Student: What is the starting design, and how does it sit? I have a sulfite reductase from Desulfovibrionales, possibly just one domain, and a nanobody.

Target: MATVEFKGNNFEVDEDGFLQRFEDWNPDWVEFVMESEGIKEMTDEHQKVLDFLQDYYKKNGIAPMVRILSKVTGYKLKHIYELFPSGPGKGACKMAGLPKPTGCV

Starting nanobody: QVQLVETGGGSVQAGDSLTLSCAASERLYFIKIMGWYRQVPGKEREPVAALRTSDGSTNYADSVEGRFTISRDNAKNTMYLRMSSLKPEDTAVYYCAAELRSGRYDPEVYWGQGTQVTVSS

In silico complex, binder last:
């Protein structure tokens, strides 16, 4: 258990750096994770993926499977790795503030 | 701290046009809704126009529909309110607002400081 201070936020994270509570998520969390992921620029494609992940999680209580993410966004898995170097789980789901995925990723 | 900055306010005659601009002092990510509100002294702040970023859909207060147009320049990340056929009753302080995504059910909303629009008869 650790706390990350960033831009006046105190984010509680698990041992793998995932946000403990989705309710603590705000856009500053994304900026914090961008640094560790080496993402220099938040593009519309990044935001589309993260928006979908959050909307799906709010509705269903779990992260979507990668195939669902790919189908809905229209992005192939290779492109998702280009956007998020650590992939859909450790990259995109983490940045979206979702809990560590239990199914796919 | 990020601030929204309104520009373009001023004094005009009834029937004139004015365009307000709203830009963030630094880049904002995950804006869900941008909008314009106005407040006449002694009254509550009321919504004027809103733009949903996901699909570009717009909403207008009945009192301004057909006269005001909200638009966005994605390249500059700037929102505009084009006000035409201005009336004295449009006199107010106009505020820009940005609603960001949040993990909470209640959205986080950033407000500008306001810009005065005065319409003389």
């Amino acid at each position: 258990m650790a706390t990350v201070e960033f831009k006046g936020n105190n984010f509680e994270v698990d041992e793998d750096g995932f946000l403990q509570r989705f309710e603590d998520w705000n856009p500053d969390w994304v900026e914090f994770v961008m640094e560790s992921e080496g993402i220099k620029e938040m593009t519309d494609e990044h935001q589309k993926v993260l928006d979908f992940l959050q909307d799906y999680y709010k509705k269903n209580g779990i992260a979507p499977m990668v195939r669902i993410l790919s189908k809905v966004t229209g992005y192939k898995l290779k492109h998702i790795y280009e956007l998020f170097p650590s992939g859909p789980g450790k990259g995109a789901c983490k940045m979206a503030g979702l809990p560590k995925p239990t199914g796919c990723v | 701290q990020v601030q929204l900055v309104e520009t373009g306010g001023g004094s005009v005659q009834a029937g004139d046009s004015l365009t307000l601009s709203c830009a963030a002092s630094e880049r904002l990510y995950f804006i869900k809704i941008m909008g314009w509100y106005r407040q006449v002294p002694g009254k509550e702040r009321e919504p004027v126009a809103a733009l949903r970023t996901s699909d570009g859909s717009t909403n207008y207060a009945d009192s301004v529909e057909g006269r005001f147009t909200i638009s966005r320049d994605n390249a500059k990340n700037t929102m505009y309110l084009r006000m035409s056929s201005l009336k004295p009753e449009d006199t107010a302080v106009y505020y820009c607002a940005a609603e960001l995504r949040s993990g909470r059910y209640d959205p986080e909303v950033y407000w500008g400081q306001g810009t005065q629009v005065t319409v003389s008869s």

Tutor: All structures and binding outcomes here are computed, with nothing measured. Numbering is sequential along each chain, without an antibody scheme.

In the binder's CDR1 loop, Y29 rests against target E31 and M42, while F30 covers target W25, P27, V30, Q47 and L50. In CDR3, L100 touches target P27, and R101 lies against target W25 and forms salt bridges with D51 and D55. The backbone of binder S102 hydrogen-bonds to target K58, and that of G103 to the backbone of target W25.

Student: With that as the baseline, what do the binder swaps I33->T, E108->L and V109->D do?

Tutor: Predicted binding is about unchanged, so the baseline stays. None of these positions steadily touches the target, before or after.

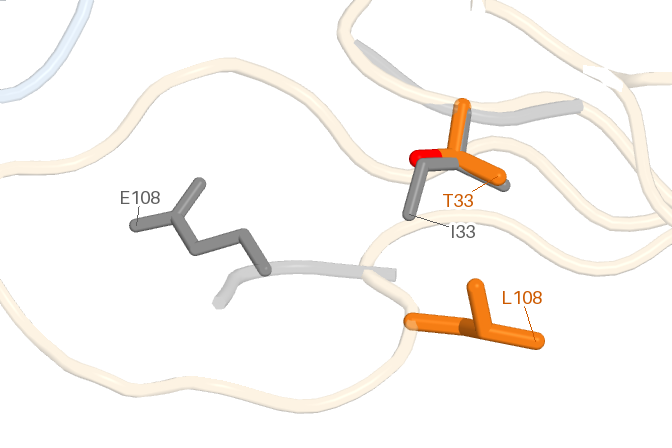
E108->L and I33->T, with the old binder overlaid on the new pose; close-ups show old side chains gray, new ones orange and any target residues blue. Here and below, any dashes link polar atoms that lie close in one sampled model; some don't hold up in repeat predictions, and the text doesn't count them.

Student: And Y29->R with R101->N?

Tutor: That candidate comes out far behind in the prediction, with no reliable placement. Asparagine cannot reproduce the salt bridges to target D51 and D55, though losing the ring at binder 29 may also matter.

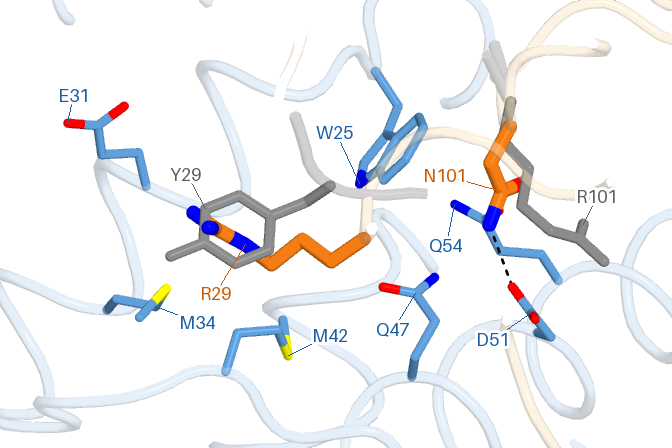
R101->N and Y29->R, with target W25, E31, M42 and D51.

Student: What about F30->T and L100->T?

Tutor: The prediction is roughly level, and neither is kept. Binder T30 retains only target P27 and T100 loses contact, while binder R72 gains a salt bridge to target D44. The phenylalanine's broad contact seems replaceable.

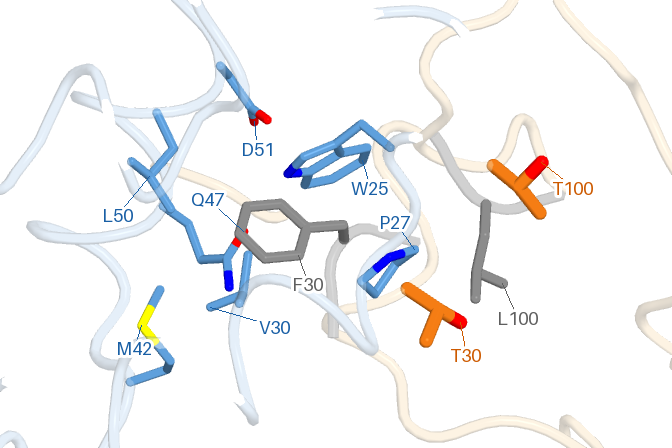
F30->T and L100->T, with target W25, P27 and V30.

Student: R27->G and F30->K, both in CDR1?

Tutor: Predicted binding is improved, making this the baseline. Binder K30 touches only target P27, which Y29 now reaches too, and binder R72 pairs with target D44. Binder 27 has no steady contact either way. Lysine may suit the acidic surroundings, or glycine may relax the loop; their effects aren't separated.

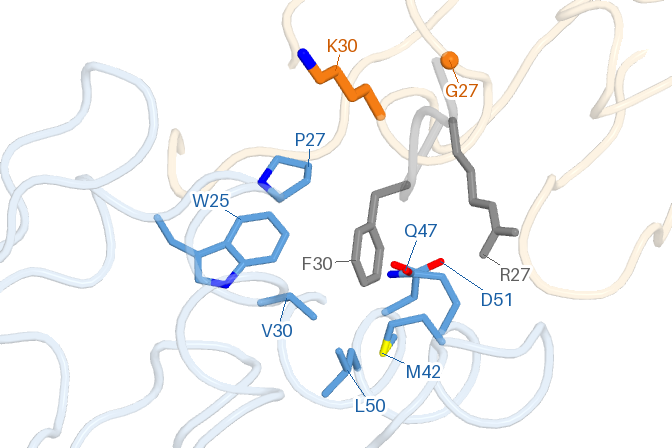
F30->K and R27->G, with target W25, P27 and V30.

Student: How do S54->G, D55->L and G103->E fare?

Tutor: They are predicted to bind far worse, and the pose is uncertain. In CDR2, glycine removes the S54 hydroxyl, where the baseline hydrogen-bonds to target D51. Glutamate at binder 103 may also disturb the backbone pairing with target W25.

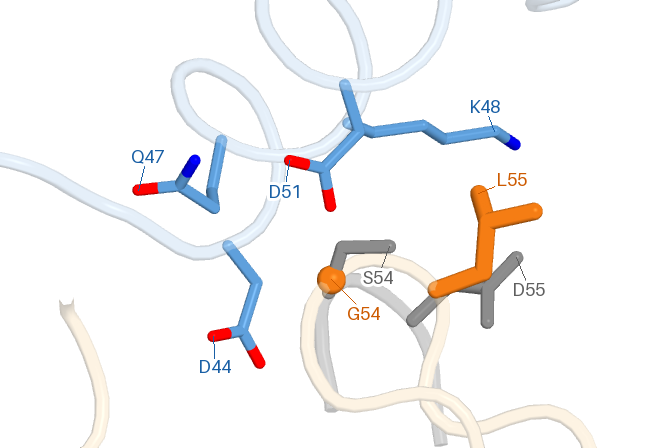
S54->G and D55->L, overlaid on the earlier pose, with target Q47, K48 and D51.

Student: Y29->W, S54->Q and L100->R?

Tutor: This candidate comes out ahead in the prediction and becomes the baseline. The larger ring of W29 spreads over target P27, V30, E31 and M42. Binder Q54 hydrogen-bonds to target D55, and R100 lies along target P27 and pairs with D28. The pose shifts, giving up salt bridges to target D44 and D55 and the hydrogen bond to K58, but the gains apparently outweigh that.

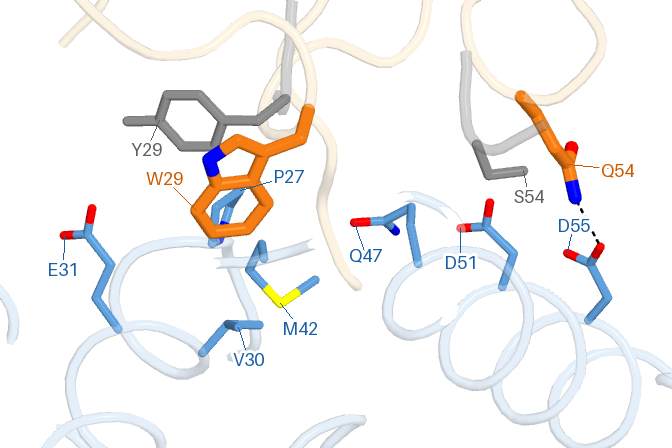
Y29->W and S54->Q, with target P27, V30, M42 and D55.

Student: What happens with R101->S, G103->N and R104->I?

Tutor: Predicted binding is sharply reduced, and no dependable pose emerges. Serine lacks the reach and charge that let R101 lie across target W25 and P27 and pair with D51, although the other swaps may contribute.

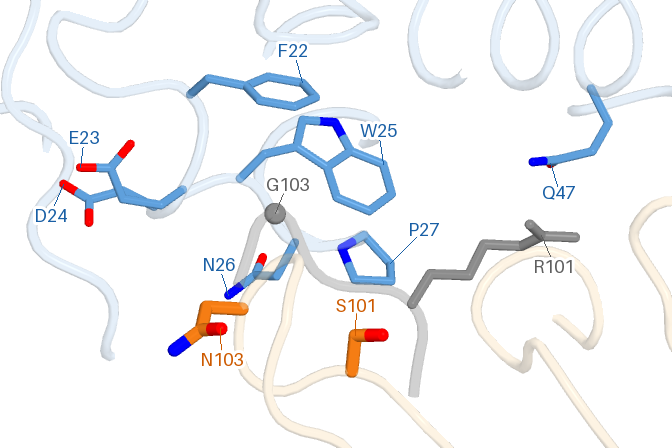
R101->S and G103->N, with target E23, W25 and P27.

Student: S102->A with G103->D?

Tutor: It falls far behind in the prediction, without a settled pose. Binder S102 only grazes the target, so suspicion falls on replacing G103, whose backbone bonds to target W25.

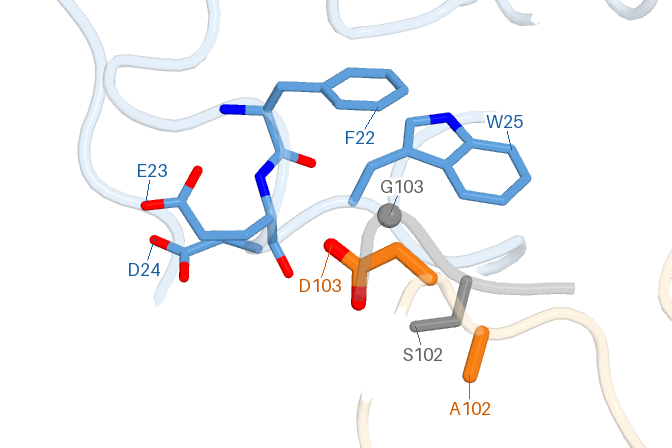
G103->D and S102->A, with target F22, E23, D24 and W25.

Student: R101->K with S102->R?

Tutor: The pair is predicted to bind better, and both enter the baseline. K101 keeps the contacts with target W25 and P27 and the D51 salt bridge, while R102 only brushes the surface. Binder W29 gains target Q47, and binder R104 settles against target E23, so the benefit may be indirect.

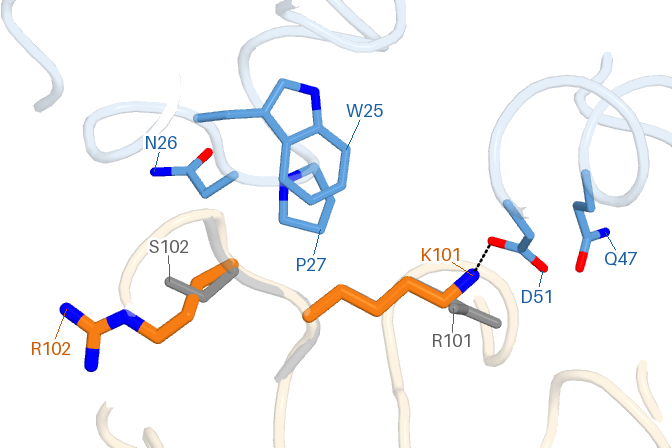
R101->K and S102->R, with target W25, P27 and D51.

Student: What of R100->K and G103->R?

Tutor: Predicted binding is greatly reduced. K100 preserves the salt bridge to target D28. R103 gains contacts with target F22, E23 and Q54, but loses the W25 backbone bond and puts positive charge near target K58. Binder Q54 also loses its hydrogen bond. The added contacts apparently don't compensate.

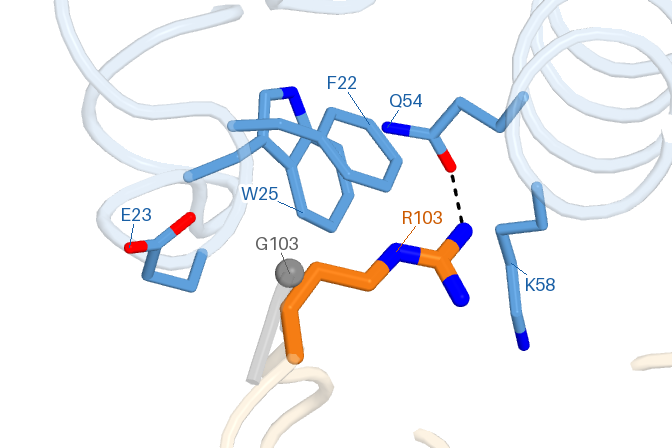
G103->R, with target F22, E23, W25, Q54 and K58.

Student: L28->F, S57->R and Y105->P?

Tutor: Predicted binding is essentially unchanged, and the baseline stands. These positions make no steady contact in either form, though binder K30 loses a salt bridge to target D28.

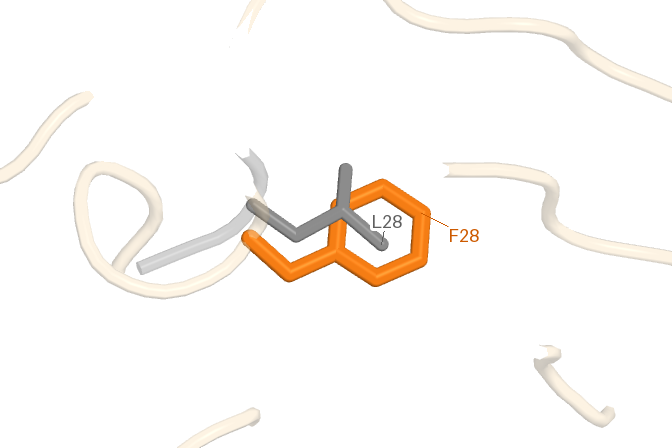
L28->F, with no target residue near enough to draw.

Student: How about K30->R, R102->K and G103->L?

Tutor: That candidate is predicted to bind much worse and cannot be placed reliably. The first two swaps preserve charge, so leucine crowding the backbone approach to target W25 is the likelier cause.

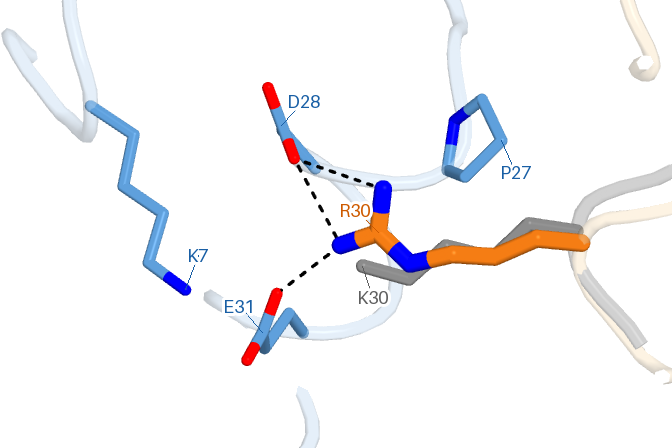
K30->R, with target K7, P27, D28 and E31.

Student: R100->N, G103->A and R104->L?

Tutor: They come out far behind in the prediction, with no trustworthy pose. Positive charges beside target D28 and E23 disappear along with the glycine, so we can't tell whether alanine alone is too large.

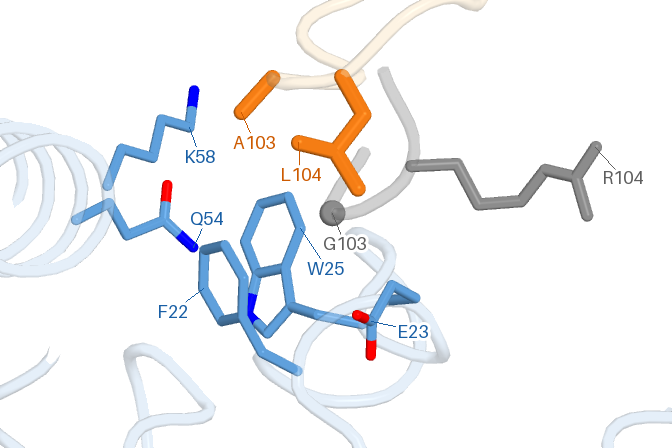
R104->L and G103->A, with target F22, E23 and W25.

Student: And W29->F, R102->H and R104->Y?

Tutor: Predicted binding drops steeply, leaving the pose unresolved even with G103 intact. Phenylalanine may cover the patch around target V30 and M42 less fully, and losing both arginines may weaken attraction to this acidic surface.

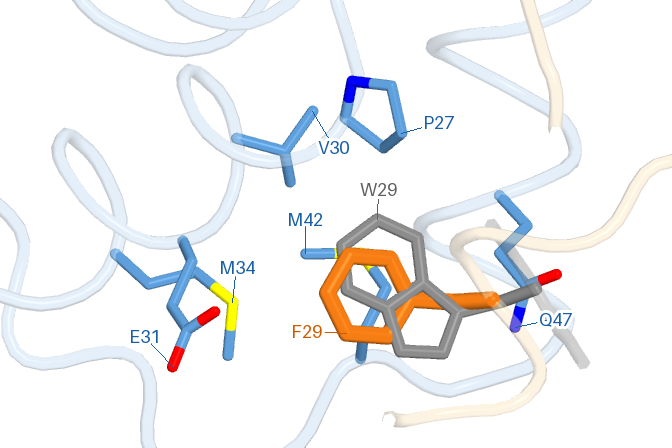
W29->F, with target P27, V30, E31 and M42.

Student: What does K101->R with R102->F do?

Tutor: It is predicted to bind far worse. R101 still pairs with target D51, as in earlier baselines, and F102 hardly touches anything. Binder W29 loses target Q47, and binder Q54 its bond to target D55, but that scarcely explains so large a drop. An exposed phenylalanine in place of a charge may be costly.

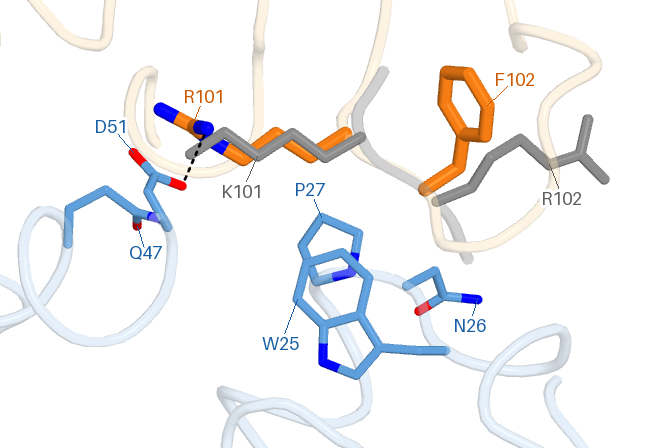
K101->R and R102->F, with target W25, N26 and D51.

Student: R102->T, G103->F and R104->Y?

Tutor: Predicted binding is heavily reduced. F103 leans on target F22, E23 and K58, but the W25 backbone bond disappears, as does binder K101's salt bridge to target D51. The ring may push the loop off its anchors.

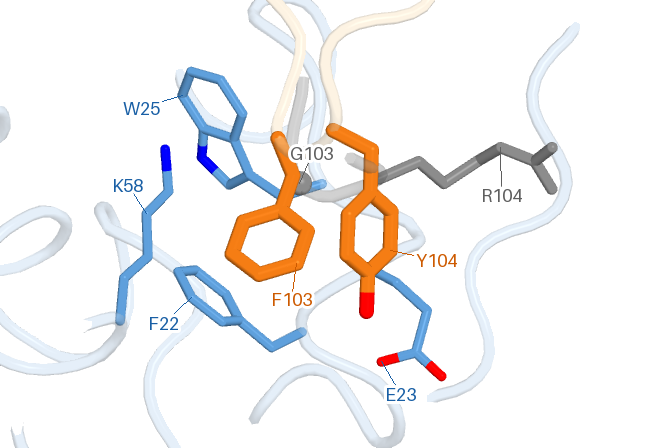
G103->F and R104->Y, with target F22, E23, W25 and K58.

Student: K30->R, R100->S and G103->N?

Tutor: This candidate lands far behind in the prediction. The pose shifts and all three positions lose steady contact, removing the salt bridges to target D28 and E31 and the backbone bond to W25.

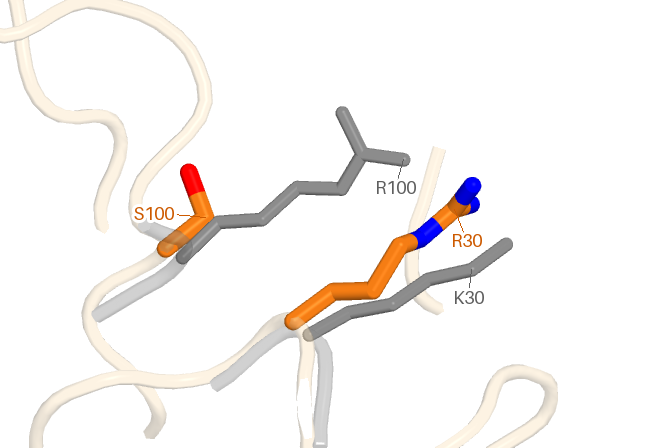
K30->R and R100->S, with the old binder overlaid on the new pose.

Student: Which design is best overall?

Tutor: The one carrying R27->G, Y29->W, F30->K, S54->Q, L100->R, R101->K and S102->R. It is predicted to bind far better than the start, with a confidently modelled interface.

Final nanobody: QVQLVETGGGSVQAGDSLTLSCAASEGLWKIKIMGWYRQVPGKEREPVAALRTQDGSTNYADSVEGRFTISRDNAKNTMYLRMSSLKPEDTAVYYCAAERKRGRYDPEVYWGQGTQVTVSS

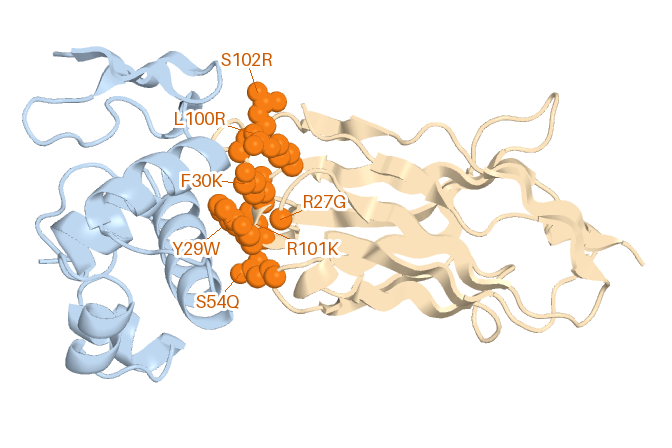
The final complex, target pale blue and binder pale orange, with side chains that differ from the start as orange spheres.

Student: So what does this target want from a binder?

Tutor: The predictions favor a large aromatic, tryptophan, at binder 29, over target P27, V30 and M42. Around it they favor long, positive side chains whose hydrocarbon stems lie on the surface while their tips meet acids: K30 with target D28 and E31, R100 with target D28, and K101 with target D51. Binder R104 rests on target E23, and binder Q54 offers target D55 a hydrogen bond. These swaps came in groups, so individual credit is inferred.

They also favor glycine at binder 103, paired backbone to backbone with target W25. Every candidate replacing it falls far behind, though always alongside other swaps. Avoid side chains there, short neutral residues at 101, and trading the arginines at 102 and 104 for aromatic or greasy residues.